# Substitutions in an antibody Fv against ribosomal protein bS20

The target is small ribosomal subunit protein bS20 from Prochlorococcus marinus.

Target sequence: MANNKSAKKRIQIAERNRLNNKSYKSTVRTLTKKTLENCEKYKKEPNEDNMNLVKTSLNKAFSLIDKAVKKNVLHKNNGANKKSKINKFVKTALNIK

Starting Fv, with each chain numbered sequentially: VH: QVQLVQSGAEVKKPGASVKVSCKASGYTLTDPESNWMRQAPGQGLEWMGWIDDKFDFRKYADKFQGRVTFTLDTSISTAYMELSRLRSDDTAVYYCARGSHRPHGPLAYWGQGTLVTVSS VL: DVVMTQSPLSLPVTLGQPASISCRSSQSLLSSEGENNLHWYLQKPGQSPQLLIYKASNRASGVPDRFSGSGSGTDFTLKISRVEAEDVGVYYCMQGWYAPRTFGQGTKLEIK

Predicted complex (target, then binder):
Amino acid sequence: MANNKSAKKRIQIAERNRLNNKSYKSTVRTLTKKTLENCEKYKKEPNEDNMNLVKTSLNKAFSLIDKAVKKNVLHKNNGANKKSKINKFVKTALNIK
Amino acid sequence: QVQLVQSGAEVKKPGASVKVSCKASGYTLTDPESNWMRQAPGQGLEWMGWIDDKFDFRKYADKFQGRVTFTLDTSISTAYMELSRLRSDDTAVYYCARGSHRPHGPLAYWGQGTLVTVSS
Amino acid sequence: DVVMTQSPLSLPVTLGQPASISCRSSQSLLSSEGENNLHWYLQKPGQSPQLLIYKASNRASGVPDRFSGSGSGTDFTLKISRVEAEDVGVYYCMQGWYAPRTFGQGTKLEIK
């Protein structure tokens, strides 16, 4: 039975893609959690610095979701749904529209 | 250099609505918020709220809640303020304003103002 | 909401004389980084407001050095060392630290 160099390369690519997918998803989860923590800081002290913390962490989460969609870690629709859910949570937590 | 250019003066009857535009040009923004203020004749400045360019967040001052709507068209860098169910005491100059380099800092750039007159 | 209180509300001044405007905040505007988030605006007759002083003491670009700001926490002062005719207008303090942003009532500076 002959070994196929093309099949071996496909296995290596698949494993690298799996690890990259885990990394993106884990980082998105971490940034989402950070955004929610910053929302709690704002609720306690609703000053402009704490609003900026919320917006900065939210921007980082959105940027990473967009990157994950571009790299096919997430489907386009899944990326949009994640952004919408995070945005809704932030609006509710901050009592804004 | 930064410019905020607002739509022209309007005369409205009570009960109507008005929509004021504010077009930004001439710079790369680091403050994503458009703020709206108004000033009745002979009176001080009154904050109406803000809209966030990036996240489409909106905050309205309680006084205007339910009558004002902020919208944004990012493709033409234009913010809008619509005030409905106009009353004579809504007669004022309406301003848009933005910060310069830091989110939520001083309002460094102001539009020229839009006079809205509400009369029978 | 943070209440901003200006004094005086009317300020007649002789040309060439100094002027001083007070602004008091109902809450401290001092950030954890040591910045006072109090800003001053001048609205000249028939014009939109223009930024004069930001973060209590910093002159905006193009503002003459006869204008200065001072104060910290809850009490702030705008000073004009020698009033000129072009300084006529209404001066506002504004806090941008707490939502919602709030303005003082305005101080109308006139030449007597």

All structures and effects on binding described here are computational predictions, not measurements.

Candidate 1. The combination of heavy-chain F57V and light-chain W97Y is predicted to be neutral for binding. In CDR-H2, heavy-chain Phe57 rests against target Leu58, Asn87, Val90, Lys91 and Ile96, whereas the smaller valine reaches only Val90 and Leu94. In CDR-L3, tyrosine keeps the tryptophan's contacts and adds a hydrogen bond to target Asp49. A loss and a gain may be cancelling, but this pair alone cannot show that. The starting design remains the parent.

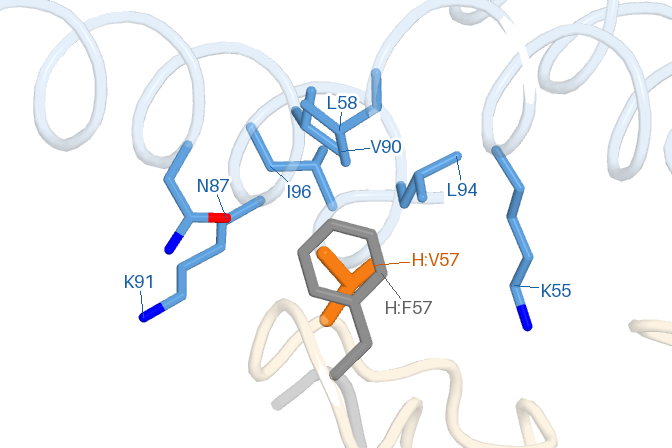
Heavy-chain F57V, with the old side chain in gray, the new one in orange, and target residues including Leu58, Val90 and Leu94 in blue. The close-ups each come from a single predicted structure, whose polar contacts are dashed; the text goes by what most predictions agree on, which may be fewer bonds.

Candidate 2. Heavy-chain F55Y has no expected effect on affinity. This CDR-H2 phenylalanine lies against Lys55, Leu58, Asn59 and Phe62 on a target helix. Tyrosine adds a hydrogen bond to the backbone of target Lys55 but loses touch with Phe62, apparently an even exchange. The parent is unchanged.

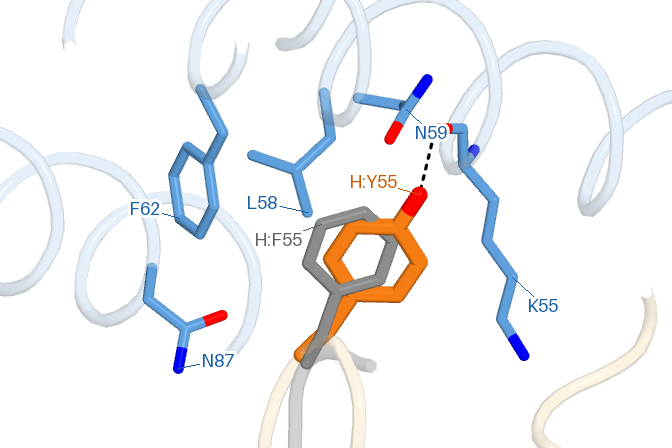
Heavy-chain F55Y beside target Lys55, Leu58, Asn59, Phe62 and Asn87.

Candidate 3. With light-chain W97Y alone, the candidate is predicted to outperform the parent as a binder. Both rings sit against target Asn47, Glu48 and Asp49, and both residues form a backbone-to-backbone hydrogen bond with Glu48. Tyrosine also hydrogen-bonds to Asp49, the likely source of the gain, since a phenolic hydroxyl is a good donor to a carboxylate. This suggests that heavy-chain F57V offset the benefit in candidate 1. Light-chain W97Y is carried forward.

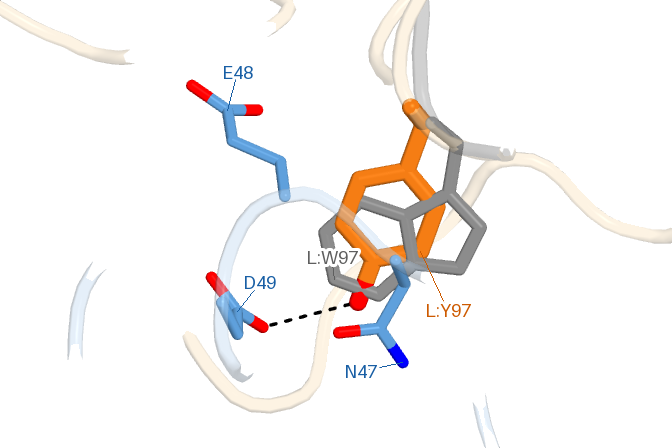
Light-chain W97Y beside target Asn47, Glu48 and Asp49.

Candidate 4. The variant assessed here carries heavy-chain R58I and light-chain N37L, and its modelled binding is slightly stronger than the parent's. Heavy-chain Arg58 places a positive charge near target Lys91; isoleucine removes it while keeping the backbone hydrogen bond with target Lys97. In CDR-L1, light-chain Asn37 only grazes target Glu48, while leucine settles against it. Reduced repulsion, added packing or both could account for the small gain. Both substitutions enter the parent.

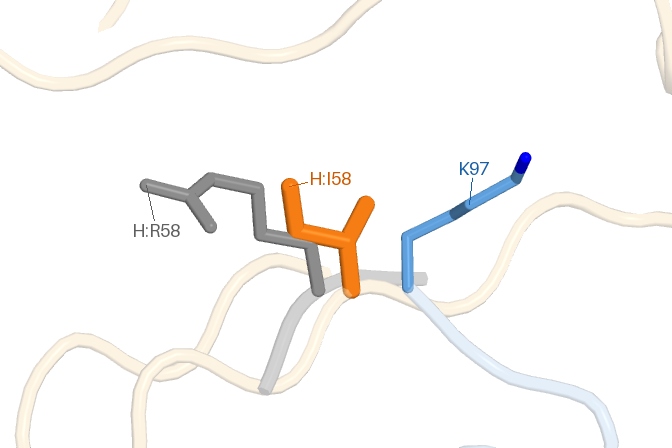
Heavy-chain R58I beside target Lys97.

Candidate 5. For light-chain S31D with S32K, predicted affinity declines slightly from that of the parent. Light-chain Ser31 scarcely meets target Asp49, and aspartate there brings negative charges close together. Light-chain Lys32 keeps the backbone hydrogen bond to Asp49 but trades the serine's other hydrogen bond for packing, with no salt bridge despite the opposite charges. Either substitution could be responsible, and neither is kept.

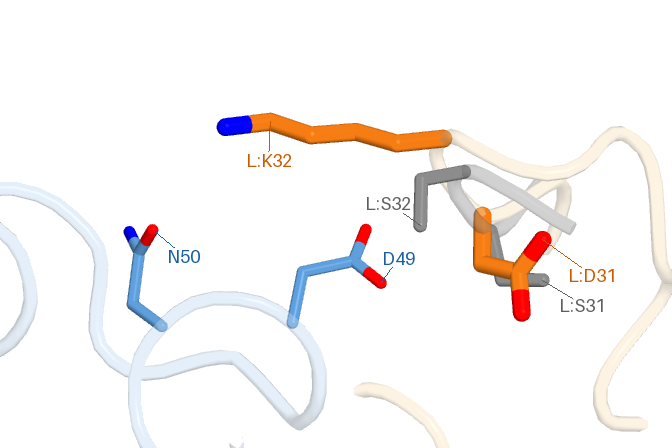
Light-chain S31D and S32K beside target Asp49 and Asn50.

Candidate 6. Relative to the parent, heavy-chain D52G with D56W is expected to bind about the same. Glycine gives up the salt bridge between heavy-chain Asp52 and target Lys55. Heavy-chain position 56 hydrogen-bonds to target Lys91 through its backbone, which tryptophan does as well. The salt bridge seems dispensable, although compensation within the pair cannot be excluded. The parent stands.

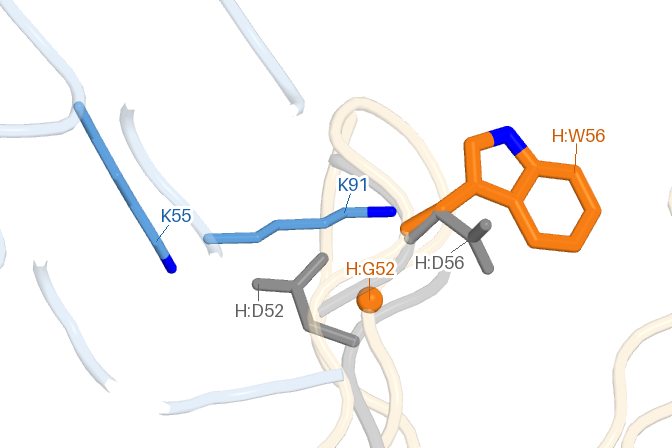
Heavy-chain D52G and D56W with target Lys55 and Lys91.

Candidate 7. The heavy-chain F55V substitution is computed to be neutral for binding. Valine still touches target Lys55 and Leu58, but this position loses its contact with Asn59 and its backbone hydrogen bond to Asn87. Neighbouring heavy-chain Lys54 now meets target Asn59, which may help a smaller hydrophobic residue suffice. The parent keeps its phenylalanine.

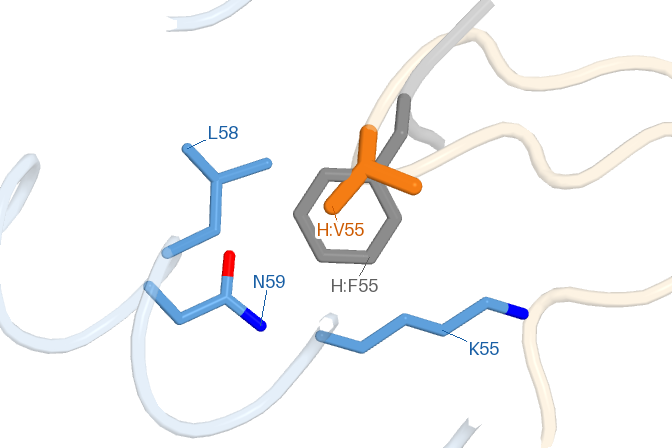
Heavy-chain F55V beside target Lys55, Leu58 and Asn59.

Candidate 8. No effect on affinity is expected from heavy-chain H104K. In CDR-H3, histidine leans on target Glu48; lysine does so too and adds a salt bridge with target Asp49. Exposed salt bridges often yield little because the charges must shed water to pair, and here the hydrogen bond from heavy-chain Asp56 to target Lys91 is also lost. Either might explain the level result. The substitution is not retained.

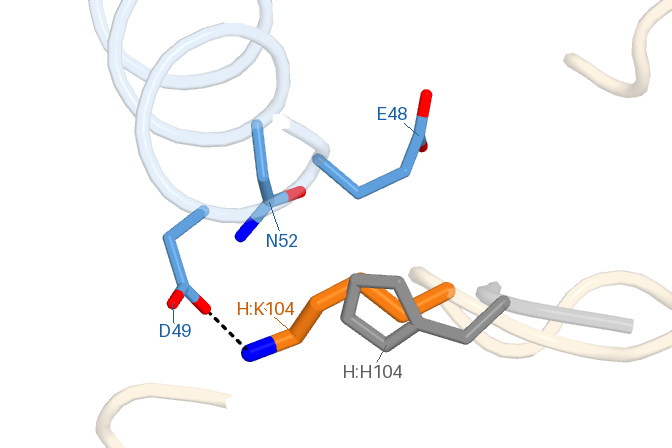
Heavy-chain H104K beside target Glu48, Asp49 and Asn52.

Candidate 9. If heavy-chain K54Q and light-chain Y97L are made together, the parent is predicted to be the better binder. Heavy-chain Lys54 hardly reaches target Asn59, whereas glutamine packs against it and forms a hydrogen bond. Light-chain Leu97 keeps the contact with target Asn47 and the backbone bond with Glu48, but loses the packing against Glu48 and Asp49 and the hydrogen bond to Asp49. These losses are the more plausible cause, though the pair does not separate the effects. Both substitutions are dropped.

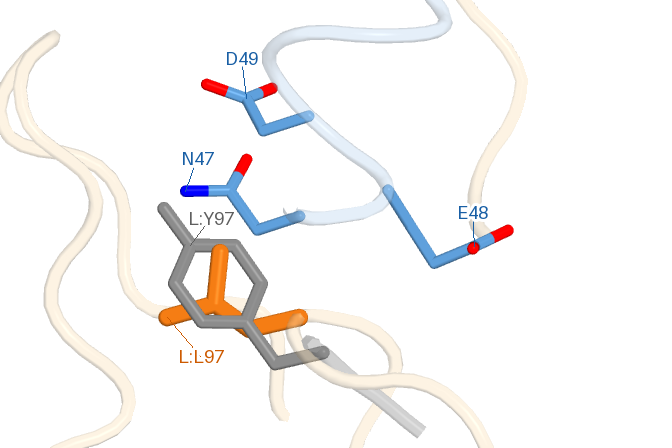
Light-chain Y97L beside target Asn47, Glu48 and Asp49.

Candidate 10. Here light-chain Y97L is assessed by itself, and its predicted binding is weaker than the parent's. Leucine touches target Asn47 and Asp49 and retains the backbone bond with Glu48, but it no longer packs against Glu48 and has no hydroxyl to offer Asp49. This substitution is thus enough to produce a decline without heavy-chain K54Q. Tyrosine fares better than both the larger tryptophan and the smaller leucine, which points to its hydrogen bond more than to bulk. It stays in the parent.

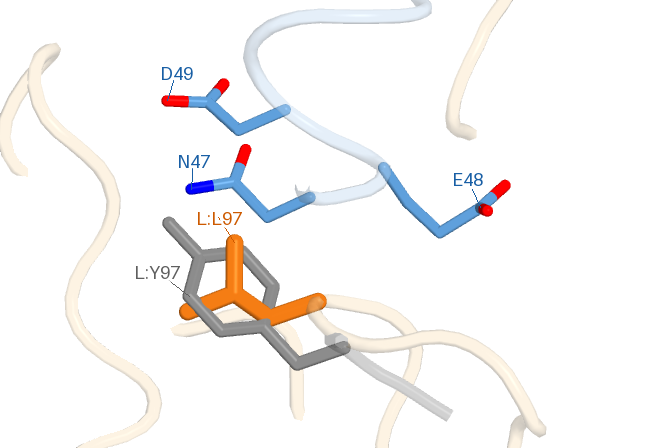
Light-chain Y97L as a lone substitution, with target Asn47, Glu48 and Asp49.

Candidate 11. For heavy-chain I58F with H104V, computed affinity shows no real departure from the parent. Heavy-chain Phe58 lies against target Ile96 and Lys97, in place of the isoleucine's backbone hydrogen bond with Lys97. Heavy-chain Val104 contacts target Glu48 as histidine does, so that contact seems to need neither a ring nor a polar group. Neither substitution is adopted.

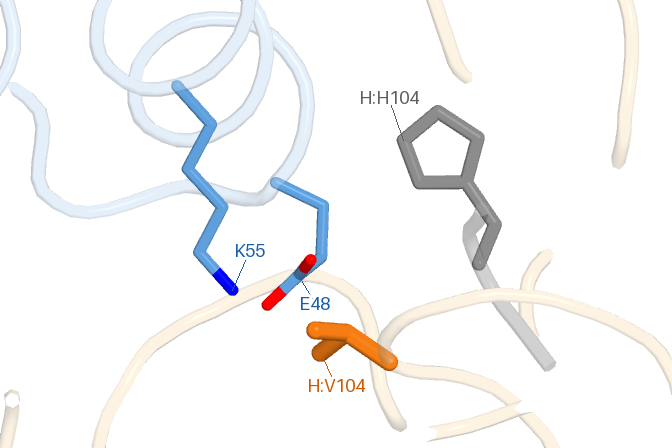
Heavy-chain H104V near target Glu48 and Lys55, with the parent laid onto the candidate's pose.

Candidate 12. Compared with the parent, heavy-chain D53P is predicted to bind much the same. Neither aspartate nor proline makes a lasting contact with the target from this CDR-H2 position. Among the shifts elsewhere, heavy-chain Glu33 loses its salt bridge with target Lys55 and light-chain Tyr98 gains a hydrogen bond to target Glu45. The loop appears to tolerate proline's restricted backbone without profiting from it, and the parent is retained.

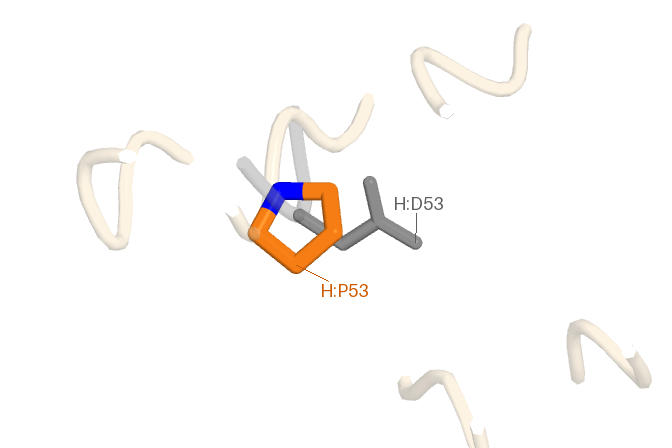
Heavy-chain D53P, with no target residue near enough to be drawn.

Candidate 13. Heavy-chain H104R together with light-chain Y98V is modelled as neutral for binding. Arginine preserves the histidine's contact with target Glu48 but forms no salt bridge. Light-chain Tyr98 rests on target Asn47, whereas valine only brushes Pro46 and Asn47. That packing may be worth little, unless the arginine masks its loss. Neither substitution goes forward.

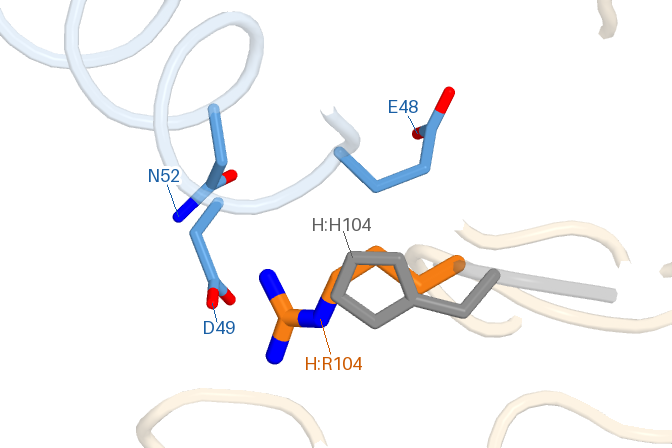
Heavy-chain H104R beside target Glu48, Asp49 and Asn52.

Candidate 14. The expected effect of heavy-chain F57W on affinity is beneficial. In the parent, phenylalanine contacts target Lys55, Leu58, Val90, Lys91 and Ile96. Tryptophan keeps all of these, extends to target Met51 and hydrogen-bonds to target Asn87. The larger indole probably fills this mostly hydrophobic surface more completely while offering an NH donor, a reading consistent with the apparent cost of valine in candidate 1. The gain comes even though heavy-chain Glu33 and Asp52 lose their salt bridges with target Lys55. This candidate becomes the parent.

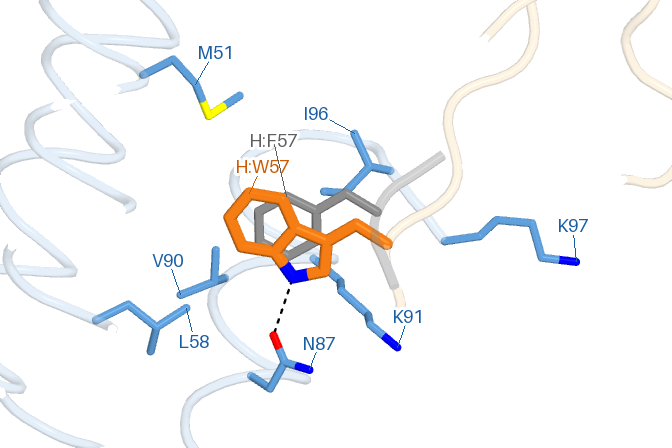
Heavy-chain F57W among target Met51, Leu58, Asn87, Val90, Lys91 and Ile96.

Candidate 15. With heavy-chain F55Y and H104R, the candidate is predicted to match the parent as a binder. Heavy-chain Tyr55 gains a hydrogen bond to target Asn59 and again loses contact with target Phe62. Heavy-chain Arg104 stays against target Glu48 and exchanges the histidine's contact with Asn52 for a salt bridge with Asp49. As before at these positions, new polar contacts bring no evident net benefit, and the parent is kept.

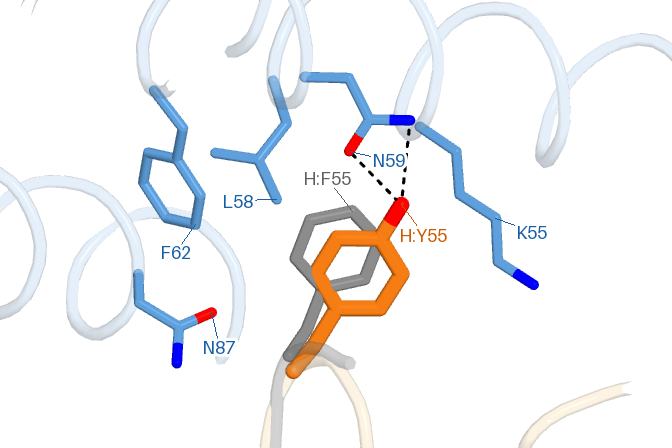
Heavy-chain F55Y with target Lys55, Leu58, Asn59, Phe62 and Asn87.

The best design overall is candidate 14, which carries heavy-chain F57W and R58I and light-chain N37L and W97Y. It is predicted to bind far better than the starting Fv, and its interface is modelled with moderate confidence.

Final sequence: VH: QVQLVQSGAEVKKPGASVKVSCKASGYTLTDPESNWMRQAPGQGLEWMGWIDDKFDWIKYADKFQGRVTFTLDTSISTAYMELSRLRSDDTAVYYCARGSHRPHGPLAYWGQGTLVTVSS VL: DVVMTQSPLSLPVTLGQPASISCRSSQSLLSSEGENLLHWYLQKPGQSPQLLIYKASNRASGVPDRFSGSGSGTDFTLKISRVEAEDVGVYYCMQGYYAPRTFGQGTKLEIK

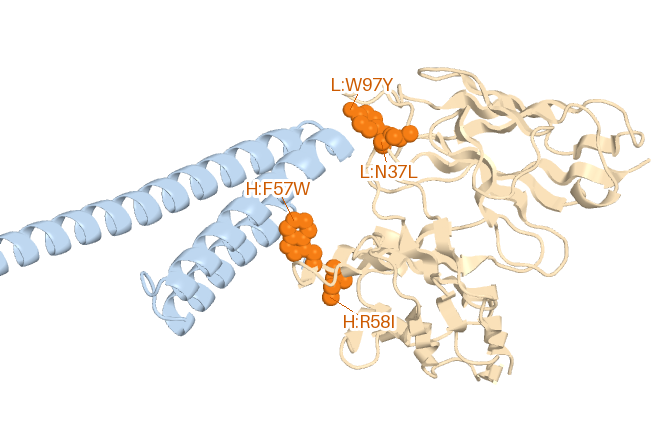
The whole final complex, with the target in pale blue, the binder in pale orange and the side chains that differ from the start as orange spheres.

The predictions favor a binder anchored by aromatic side chains that can also donate a hydrogen bond. At heavy-chain position 57 they favor tryptophan, which covers target Met51, Leu58, Val90 and Ile96 and bonds to Asn87. At light-chain position 97 they favor tyrosine, which lies along target Asn47, Glu48 and Asp49 and bonds to Asp49. Heavy-chain Ile58 and light-chain Leu37 add a slight advantage as a pair, possibly by removing a positive charge near target Lys91 and adding packing against target Glu48.

Other contact positions look permissive. Heavy-chain position 55 accepts phenylalanine, tyrosine or valine, and heavy-chain position 104 accepts histidine or lysine, as well as arginine or valine in the combinations tried. The predictions argue against leucine at light-chain position 97, probably against valine at heavy-chain position 57, and mildly against replacing light-chain Ser31 and Ser32 together with aspartate and lysine beside target Asp49. Added salt bridges to target Asp49 bring no predicted gain and those to target Lys55 appear expendable, so the predictions favor well-fitted rings with a hydrogen-bond partner over additional charge pairs.